The target was a T9SS type A sorting domain-containing protein from Polaribacter atrinae, and the sequence shown may be a single domain of it. The site consisted of several strands and their adjoining loops, and the binder was an antibody Fv.

Target sequence: MNNFTIKSKEKELIISSKEVIEKVQIYNLLGQNVTTKINLLKQPEVKVNTASFNKGIYIVRVKNSNGSFTKKININ

Starting Fv: VH: EVQLVESGGGLVKPGGSLKLSCAASGFTFSKYVMSWVRQSPEKRLEWVAEVNQGGDETYYPDTLTGRFTISRDNAKNTLYLEMTSLRSEDTAMYYCASSENENDYWGQGTLVTVSA VL: DIVMTQSPSSLAVSVGEKVTMSCRSSQSLKIPDTDDNLLAWFQQKPGQSPKMLIYWASKRLSGVPDRFTGSGSGTDFTLTISSVQAEDLAVYYCKQYYDDYTFGGGTKLEIK

This is the structural model for those sequences.
């Protein structure tokens, strides 16, 4: 029932989901929450500004009505 | 050399308030997520608050929602924790901390004692 | 909340001995579709702030001696010190960062 995708582009992540996204959290390699303000009104495609992020591996957690789901991504 | 220096701790009565500060130097402060972690007299560690790089998103454990406010001033390289409605169980050493790209930074802590 | 349980609460060993300590989580810390677990180990020497040793269950931070080894997956994790040195006297904490952050209660290591 994982029905969302994450694409990394320059200075943004694009999260697409069939289910309404209720919350997005992004964590750096050592576990700190780096989440920036996210406009959740623009669905089914939610964009996250990553201009302040260092390049590297991040963990994205998406919450919807079905629960909380986690993916590892690389921001370049 | 990276330094994180906490201040503002002290003795306060239950129901009181304190504002802690953490002065940062030796790194680009605005590039780092900042956190407060506390340690009880029994040596239990508990995450208290976290703020993102720009200061626009804050996070707290559910058990502490509504009493503590984290903030930062990137122009002054300073992190804050405003604590209200303090209880005896808030007695602890309060550390400011940050971790990014294998850089694990902690201050030396500031002691908050809540006692009648 | 994800509960972190450490054992033993304390132990004492001689310099040169091998030490193993346990950390268990109430839920899996494994990132789906990966072999990575969101578990860190911290060392706190007397009078000092905590210091991260291990992240992602098994990866050492730069400058951490290779006698420290993190292992385990899912809900069961182990920190091993292959040959204890006098400077390893500390309390060791595990921390999960899968959902918010919670620390274990710590394992106090004493040197005989």
């Amino acid at each position: 029932m994982n029905n969302f995708t994450i694409k990394s582009k320059e200075k943004e992540l694009i999260i697409s989901s069939k289910e309404v996204i209720e919350k997005v959290q992004i964590y750096n390699l050592l576990g700190q929450n780096v989440t920036t303000k996210i406009n959740l009104l623009k669905q089914p495609e939610v964009k996250v500004n990553t201009a302040s992020f260092n390049k590297g591996i991040y963990i994205v957690r998406v919450k919807n009505s079905n629960g909380s789901f986690t993916k590892k991504i690389n921001i370049n | 050399e990276v330094q994180l220096v906490e201040s503002g701790g002290g003795l306060v009565k239950p129901g009181g308030s304190l504002k802690l500060s953490c002065a940062a130097s030796g790194f680009t402060f605005s590039k780092y997520v900042m956190s407060w972690v506390r340690q009880s007299p029994e040596k239990r560690l508990e995450w208290v608050a976290e703020v993102n790089q720009g200061g626009d998103e804050t996070y707290y454990p559910d058990t502490l929602t509504g009493r503590f406010t984290i903030s930062r001033d990137n122009a002054k390289n300073t992190l804050y924790l405003e604590m209200t409605s303090l209880r005896s169980e808030d007695t602890a050493m309060y550390y400011c901390a940050s971790s990014e790209n294998e850089n694990d930074y902690w201050g030396q802590g500031t002691l908050v004692t809540v006692s009648a | 909340d994800i509960v972190m349980t450490q054992s033993p609460s304390s132990l004492a060993v001689s310099v040169g001995e091998k030490v193993t300590m346990s950390c268990r989580s109430s839920q899996s810390l494994k990132i789906p579709d990966t072999d990575d677990n969101l578990l860190a180990w911290f060392q706190q020497k007397p009078g000092q702030s905590p210091k991260m040793l291990i992240y992602w269950a098994s990866k050492r931070l730069s400058g951490v001696p290779d006698r420290f080894t993190g292992s385990g997956s899912g809900t069961d994790f182990t920190l091993t010190i292959s040959s204890v040195q006098a400077e390893d006297l500390a309390v060791y904490y595990c921390k999960q960062y899968y959902d918010d952050y919670t620390f274990g209660g710590g394992t106090k290591l004493e040197i005989k």

Every structure and every verdict on binding came from computation, not measurement. Binder residues carry H: for the heavy chain or L: for the light, and target residues have no prefix. Numbering is sequential along each chain and follows no antibody scheme. Each mutant was built on and compared with the incumbent, the best design up to that point.

The first mutant, Y to F at position L:98 in CDR-L3, was predicted to be neutral. This residue hydrogen-bonded to R61 through its backbone, which phenylalanine did too, so the hydroxyl appeared dispensable. The starting design remained the incumbent.

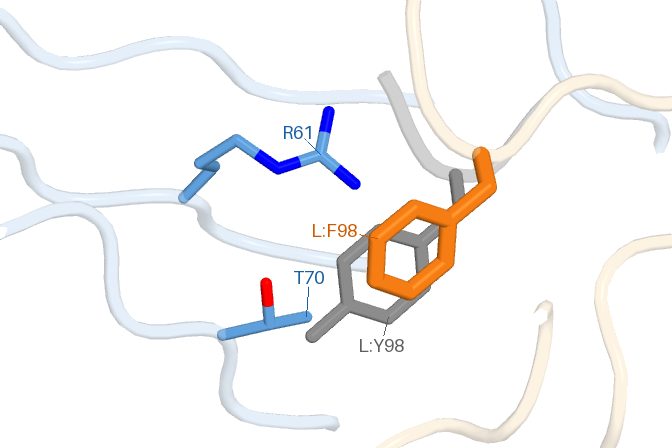
Y to F at position L:98 beside R61 and T70, with the old side chain gray, the new one orange and target residues blue. In every panel, a dashed line is a polar contact in that particular model; the discussion ignores those that don't recur across predictions.

Changing Y to W at position H:59 in CDR-H2 made no appreciable predicted difference and was not kept. Tyrosine rested against N33 and hydrogen-bonded to the T35 backbone. Tryptophan lay against both residues without that bond, so the extra packing may have offset the lost polar contact.

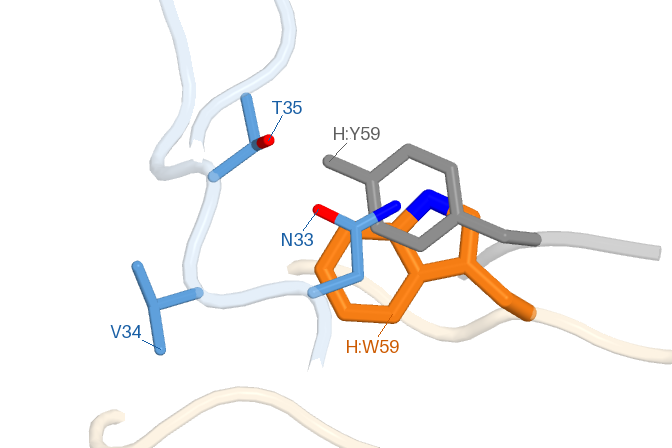
Y to W at position H:59, with N33, V34 and T35.

Y to I at position L:97 in CDR-L3 was predicted to stabilize the complex greatly, and this mutant became the incumbent. Both side chains packed against L30 and G31. Elsewhere, H:S99 gained a hydrogen bond to Q32, while packing was lost between H:E57 and K37, H:E100 and N28, and L:L38 and I59. A smaller aliphatic residue may have let the target loop seat better, though the contacts alone did not explain so large a gain.

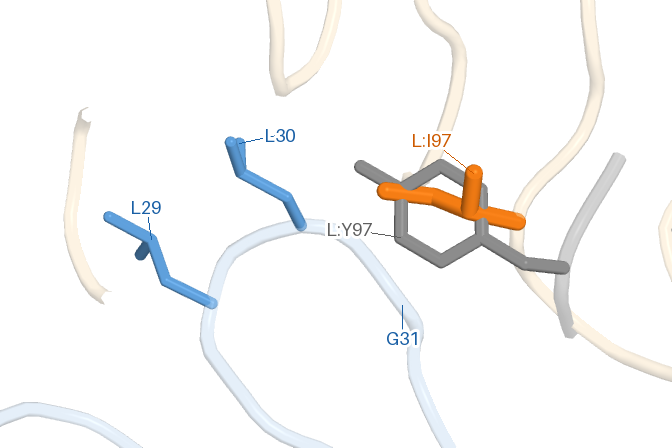
Y to I at position L:97, with L29, L30 and G31.

In CDR-H1, V to L at position H:33 together with S to G at position H:35 was expected to hurt badly. Leucine kept valine's contacts with Q32 and V34 and also reached N28, but glycine could not supply serine's hydrogen bond to Q32. The bonds from H:S99 to Q32 and from H:N52 to the T35 backbone also disappeared. A looser hold on Q32 was a plausible cause, although neither mutation was tested alone.

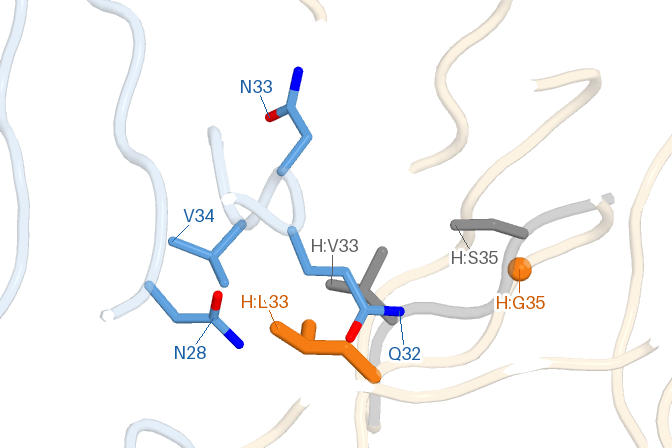
V to L at position H:33 and S to G at position H:35, with N28, Q32, N33 and V34.

The next mutant paired Q to S at position H:53 with S to N at position H:99 and was predicted to be strongly deleterious. In the incumbent, H:Q53 lay against V34, while H:S99 touched L30 and hydrogen-bonded to N28 and Q32. The mutant could not be placed reliably on the target, leaving no new contacts to interpret.

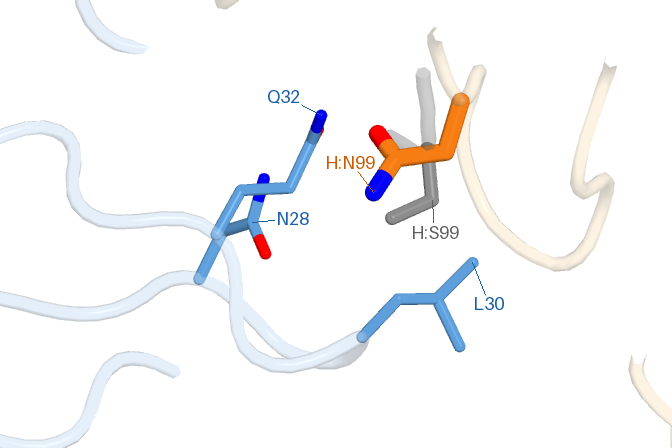
S to N at position H:99, with N28, L30 and Q32.

Combining E to Y at position H:57 with E to D at position H:102 was predicted to destabilize the complex. Tyrosine spread over T35, T36 and K37, a stretch glutamate had only grazed, and H:102 stayed peripheral. However, H:N52 lost its bond to the T35 backbone, and a bond to Q32 passed from H:S99 to H:S98. The added packing apparently did not compensate for the changes around it.

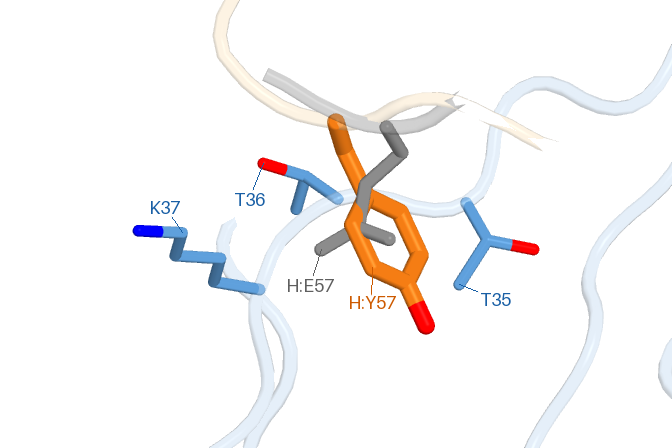
E to Y at position H:57, with T35, T36 and K37.

E to Q at position H:57 with D to E at position L:99 was expected to help, and both were carried into a new incumbent. Glutamine settled against T36. At L:99, aspartate had scarcely reached Y27 and R61, whereas glutamate, longer by a methylene, packed against R61 and formed a salt bridge with K63. The extra reach offered a reasonable explanation, but the credit could not be divided between the mutations.

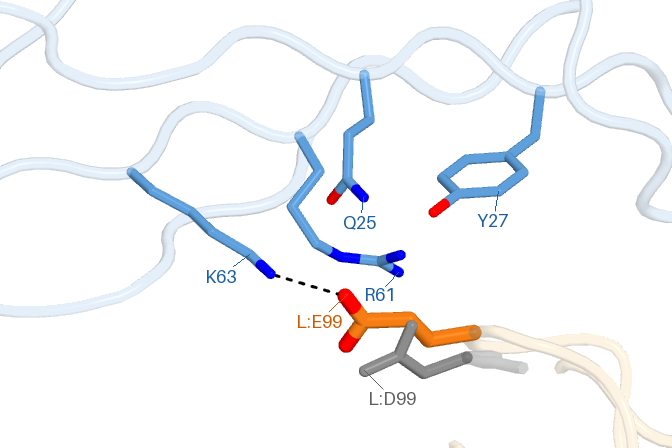
D to E at position L:99, with Q25, Y27, R61 and K63.

For V to A at position H:33, the prediction was a large destabilization. Valine had covered Q32 and V34 and made a backbone hydrogen bond to Q32, while alanine touched only N33. Q32 also lost its bond from H:S35 and its packing against H:E50. New contacts with Q25 and K71 suggested that the Fv had shifted on the target.

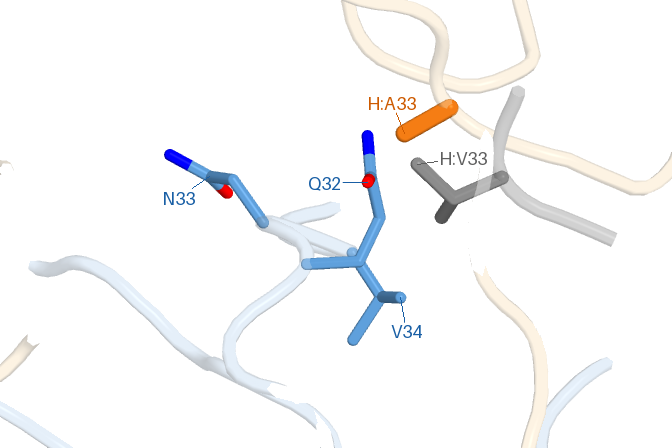
V to A at position H:33, with Q32, N33 and V34.

When V to A at position H:33 was joined by Y to H at position H:59, the mutant was predicted to be neutral, and the incumbent stood. Alanine now lay against Q32, although H:S35 and H:S99 lost bonds to that residue. Histidine made no consistent contact where tyrosine had touched N33. It thus offset the predicted cost of alanine in a way its contacts did not explain.

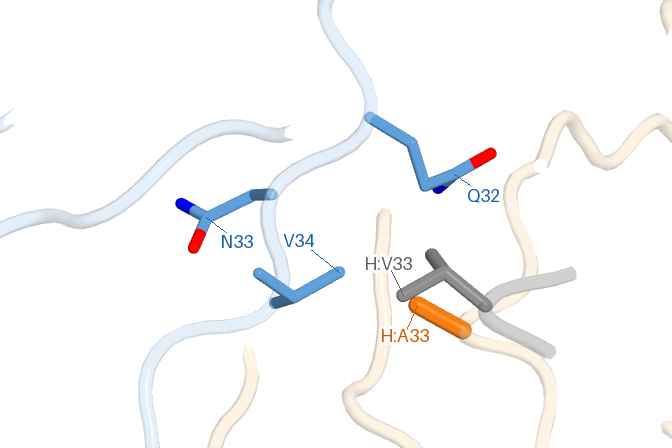
V to A at position H:33 in the double mutant, with Q32, N33 and V34.

A mutant combining V to A at position H:33, Y to H at position H:59 and Y to N at position L:101 was predicted to be beneficial, and all three entered the incumbent. Asparagine replaced tyrosine's packing against G31 with a hydrogen bond to its backbone, which a glycine leaves accessible. H:A33 kept the backbone bond to Q32, H:H59 bonded to N33, and new bonds linked H:Q53 to the V34 backbone and H:S98 to Q32. Only L:N101 distinguished this mutant from the previous one, so it accounted for the gain in this background.

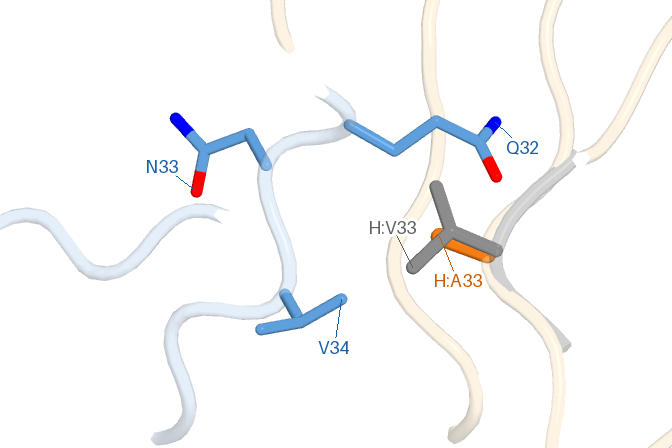
V to A at position H:33 in the triple mutant, with Q32, N33 and V34.

In CDR-L1, L to F at position L:38 was expected to hurt. Both side chains packed against I59, so the contacts gave no clear reason. A rigid ring may have fitted that aliphatic surface less well than leucine.

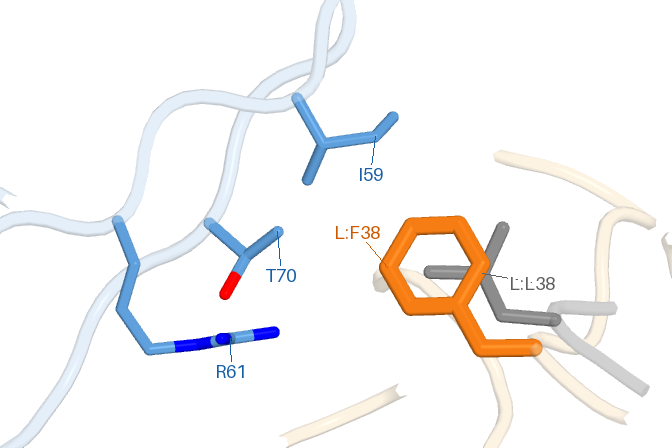
L to F at position L:38, with I59, R61 and T70.

Together, S to Y at position H:99, E to T at position H:100 and L to Y at position L:38 were predicted to destabilize the complex severely. H:Y99 lay against L29 and L30 but, of serine's hydrogen bonds, kept only the backbone bond to Q32. Threonine gave up glutamate's hold on N54, and L:Y38 still touched I59. Neighboring bonds to Q32 and K55 vanished too, suggesting that the polar network of CDR-H3 had been disrupted.

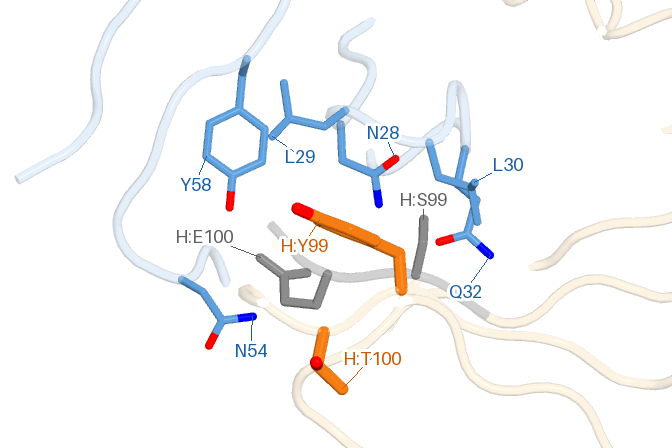
S to Y at position H:99 and E to T at position H:100, with N28, L29, L30, Q32 and N54.

P to H at position L:32 was expected neither to help nor to hurt, and was not retained. Proline only brushed T70 and histidine only brushed M1, while L:I31 picked up packing against T70. The position probably lay too near the rim to matter much.

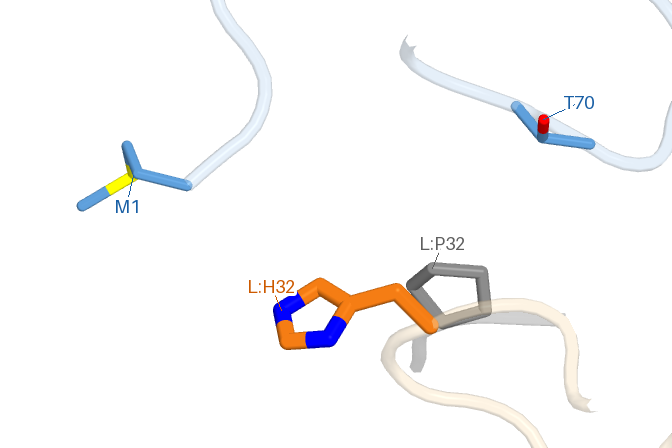
P to H at position L:32, with M1 and T70.

Another mutant carried S to E at position H:35, H to L at position H:59 and I to V at position L:97, and was predicted to be highly deleterious. Glutamate lost serine's hydrogen bond to Q32, leucine could not reproduce histidine's bond to N33, and the shorter valine kept G31 but no longer packed against L30. H:Q53 also lost its bonds to V34 and S52. Each mutation removed a contact with the same loop, so any could have contributed.

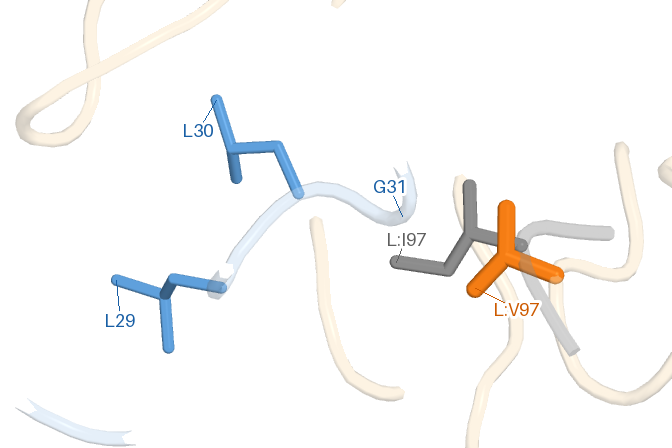
I to V at position L:97, with L29, L30 and G31.

With I to W at position L:31 and N to Q at position L:101, the complex was predicted to be much less stable. Tryptophan touched I59 as isoleucine had, but glutamine lost the bond to the G31 backbone, and CDR-H3 lost bonds to N28 and N54. The longer amide may have been out of register, or the bulky indole may have displaced the target.

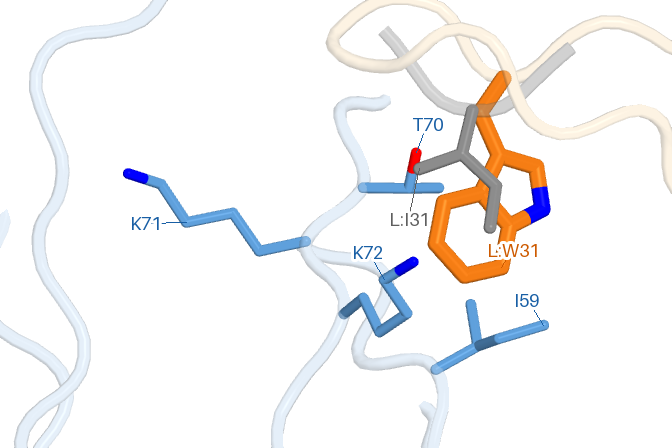
I to W at position L:31, with I59, T70, K71 and K72.

Q to R at position H:53, H to Y at position H:59 and N to G at position H:101 were jointly expected to hurt a great deal. Arginine reached F53 and the S52 backbone but abandoned V34, and glycine lost asparagine's bond to the K55 backbone. Tyrosine preserved the contacts with N33, which made the other mutations likelier causes. Bonds from H:S98 to Q32 and H:S99 to N28 were also lost.

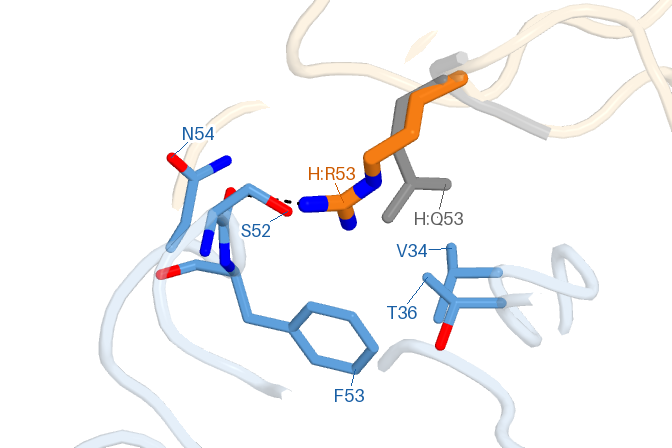
Q to R at position H:53, with V34, S52 and F53.

In CDR-H3, N to Y at position H:101 with D to G at position H:104 was predicted to be deleterious. Tyrosine exchanged the K55 backbone bond for packing against L29, while H:104 hardly met L30 in either form. H:Q53 released V34, and H:S98 lost its bond to Q32. Added hydrophobic contact seemed a poor substitute for these hydrogen bonds, though glycine might also have loosened the loop.

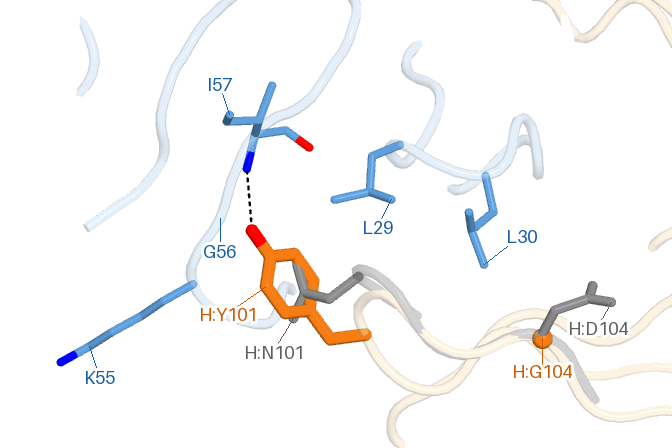
N to Y at position H:101 and D to G at position H:104, with L29, L30 and K55.

Pairing D to N at position H:104 with D to E at position L:100 was predicted to be neutral and left the incumbent in place. These positions only skimmed L30 and Y27, respectively, before and after. The salt bridge from L:E99 to K63 disappeared without an evident net cost, which suggested that it was not essential.

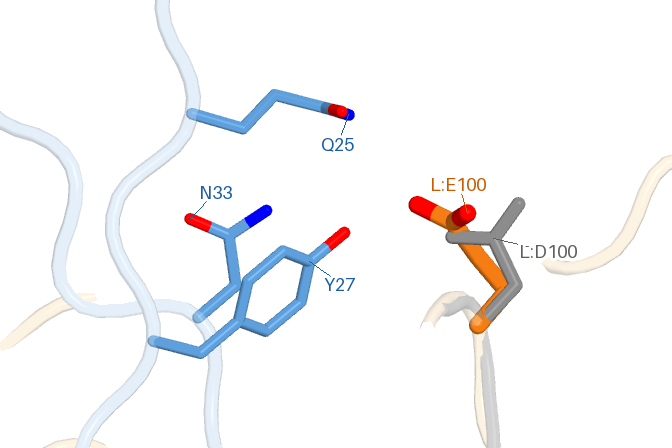
D to E at position L:100, with Q25, Y27 and N33.

The best design overall came from the tenth mutant and was predicted to form a far more stable complex than the starting Fv. Its heavy chain carried V to A at position H:33, E to Q at position H:57 and Y to H at position H:59. Its light chain carried Y to I at position L:97, D to E at position L:99 and Y to N at position L:101.

Final Fv: VH: EVQLVESGGGLVKPGGSLKLSCAASGFTFSKYAMSWVRQSPEKRLEWVAEVNQGGDQTHYPDTLTGRFTISRDNAKNTLYLEMTSLRSEDTAMYYCASSENENDYWGQGTLVTVSA VL: DIVMTQSPSSLAVSVGEKVTMSCRSSQSLKIPDTDDNLLAWFQQKPGQSPKMLIYWASKRLSGVPDRFTGSGSGTDFTLTISSVQAEDLAVYYCKQIYEDNTFGGGTKLEIK

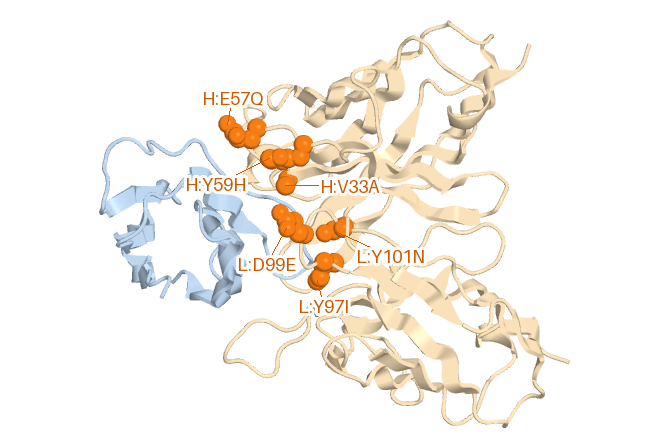
The whole final complex, with the target pale blue, the binder pale orange and side chains that differ from the start as orange spheres.

The predictions favored a binder that held the loop from N28 to T35 with compact, mostly polar residues. Q32 was central, hydrogen-bonded by serines at H:35, H:98 and H:99 and by the H:33 backbone. H:E50 and H:H59 engaged N33, H:Q53 and H:N52 bonded to the V34 and T35 backbones, and H:E100 and H:N101 extended the network to N54 and K55. Isoleucine was much preferred to tyrosine at L:97, against L30 and G31. A short amide at L:101 suited the G31 backbone in the company of H:A33 and H:H59.

Around this core, the favored design covered L29, L30, I57 and I59 with L:I31, L:L38, L:M52, L:Y55 and L:W56, and set acidic residues opposite K63 and K72. L:E99 and H:Q57 were favored as a pair, while L:32, L:100 and H:104 tolerated some change. The predictions argued against an aromatic ring at L:38, alanine at H:33 without histidine at H:59, and combinations that gave up hydrogen bonds at H:35, H:53, H:99 to H:101 or L:101, even when a larger side chain added packing.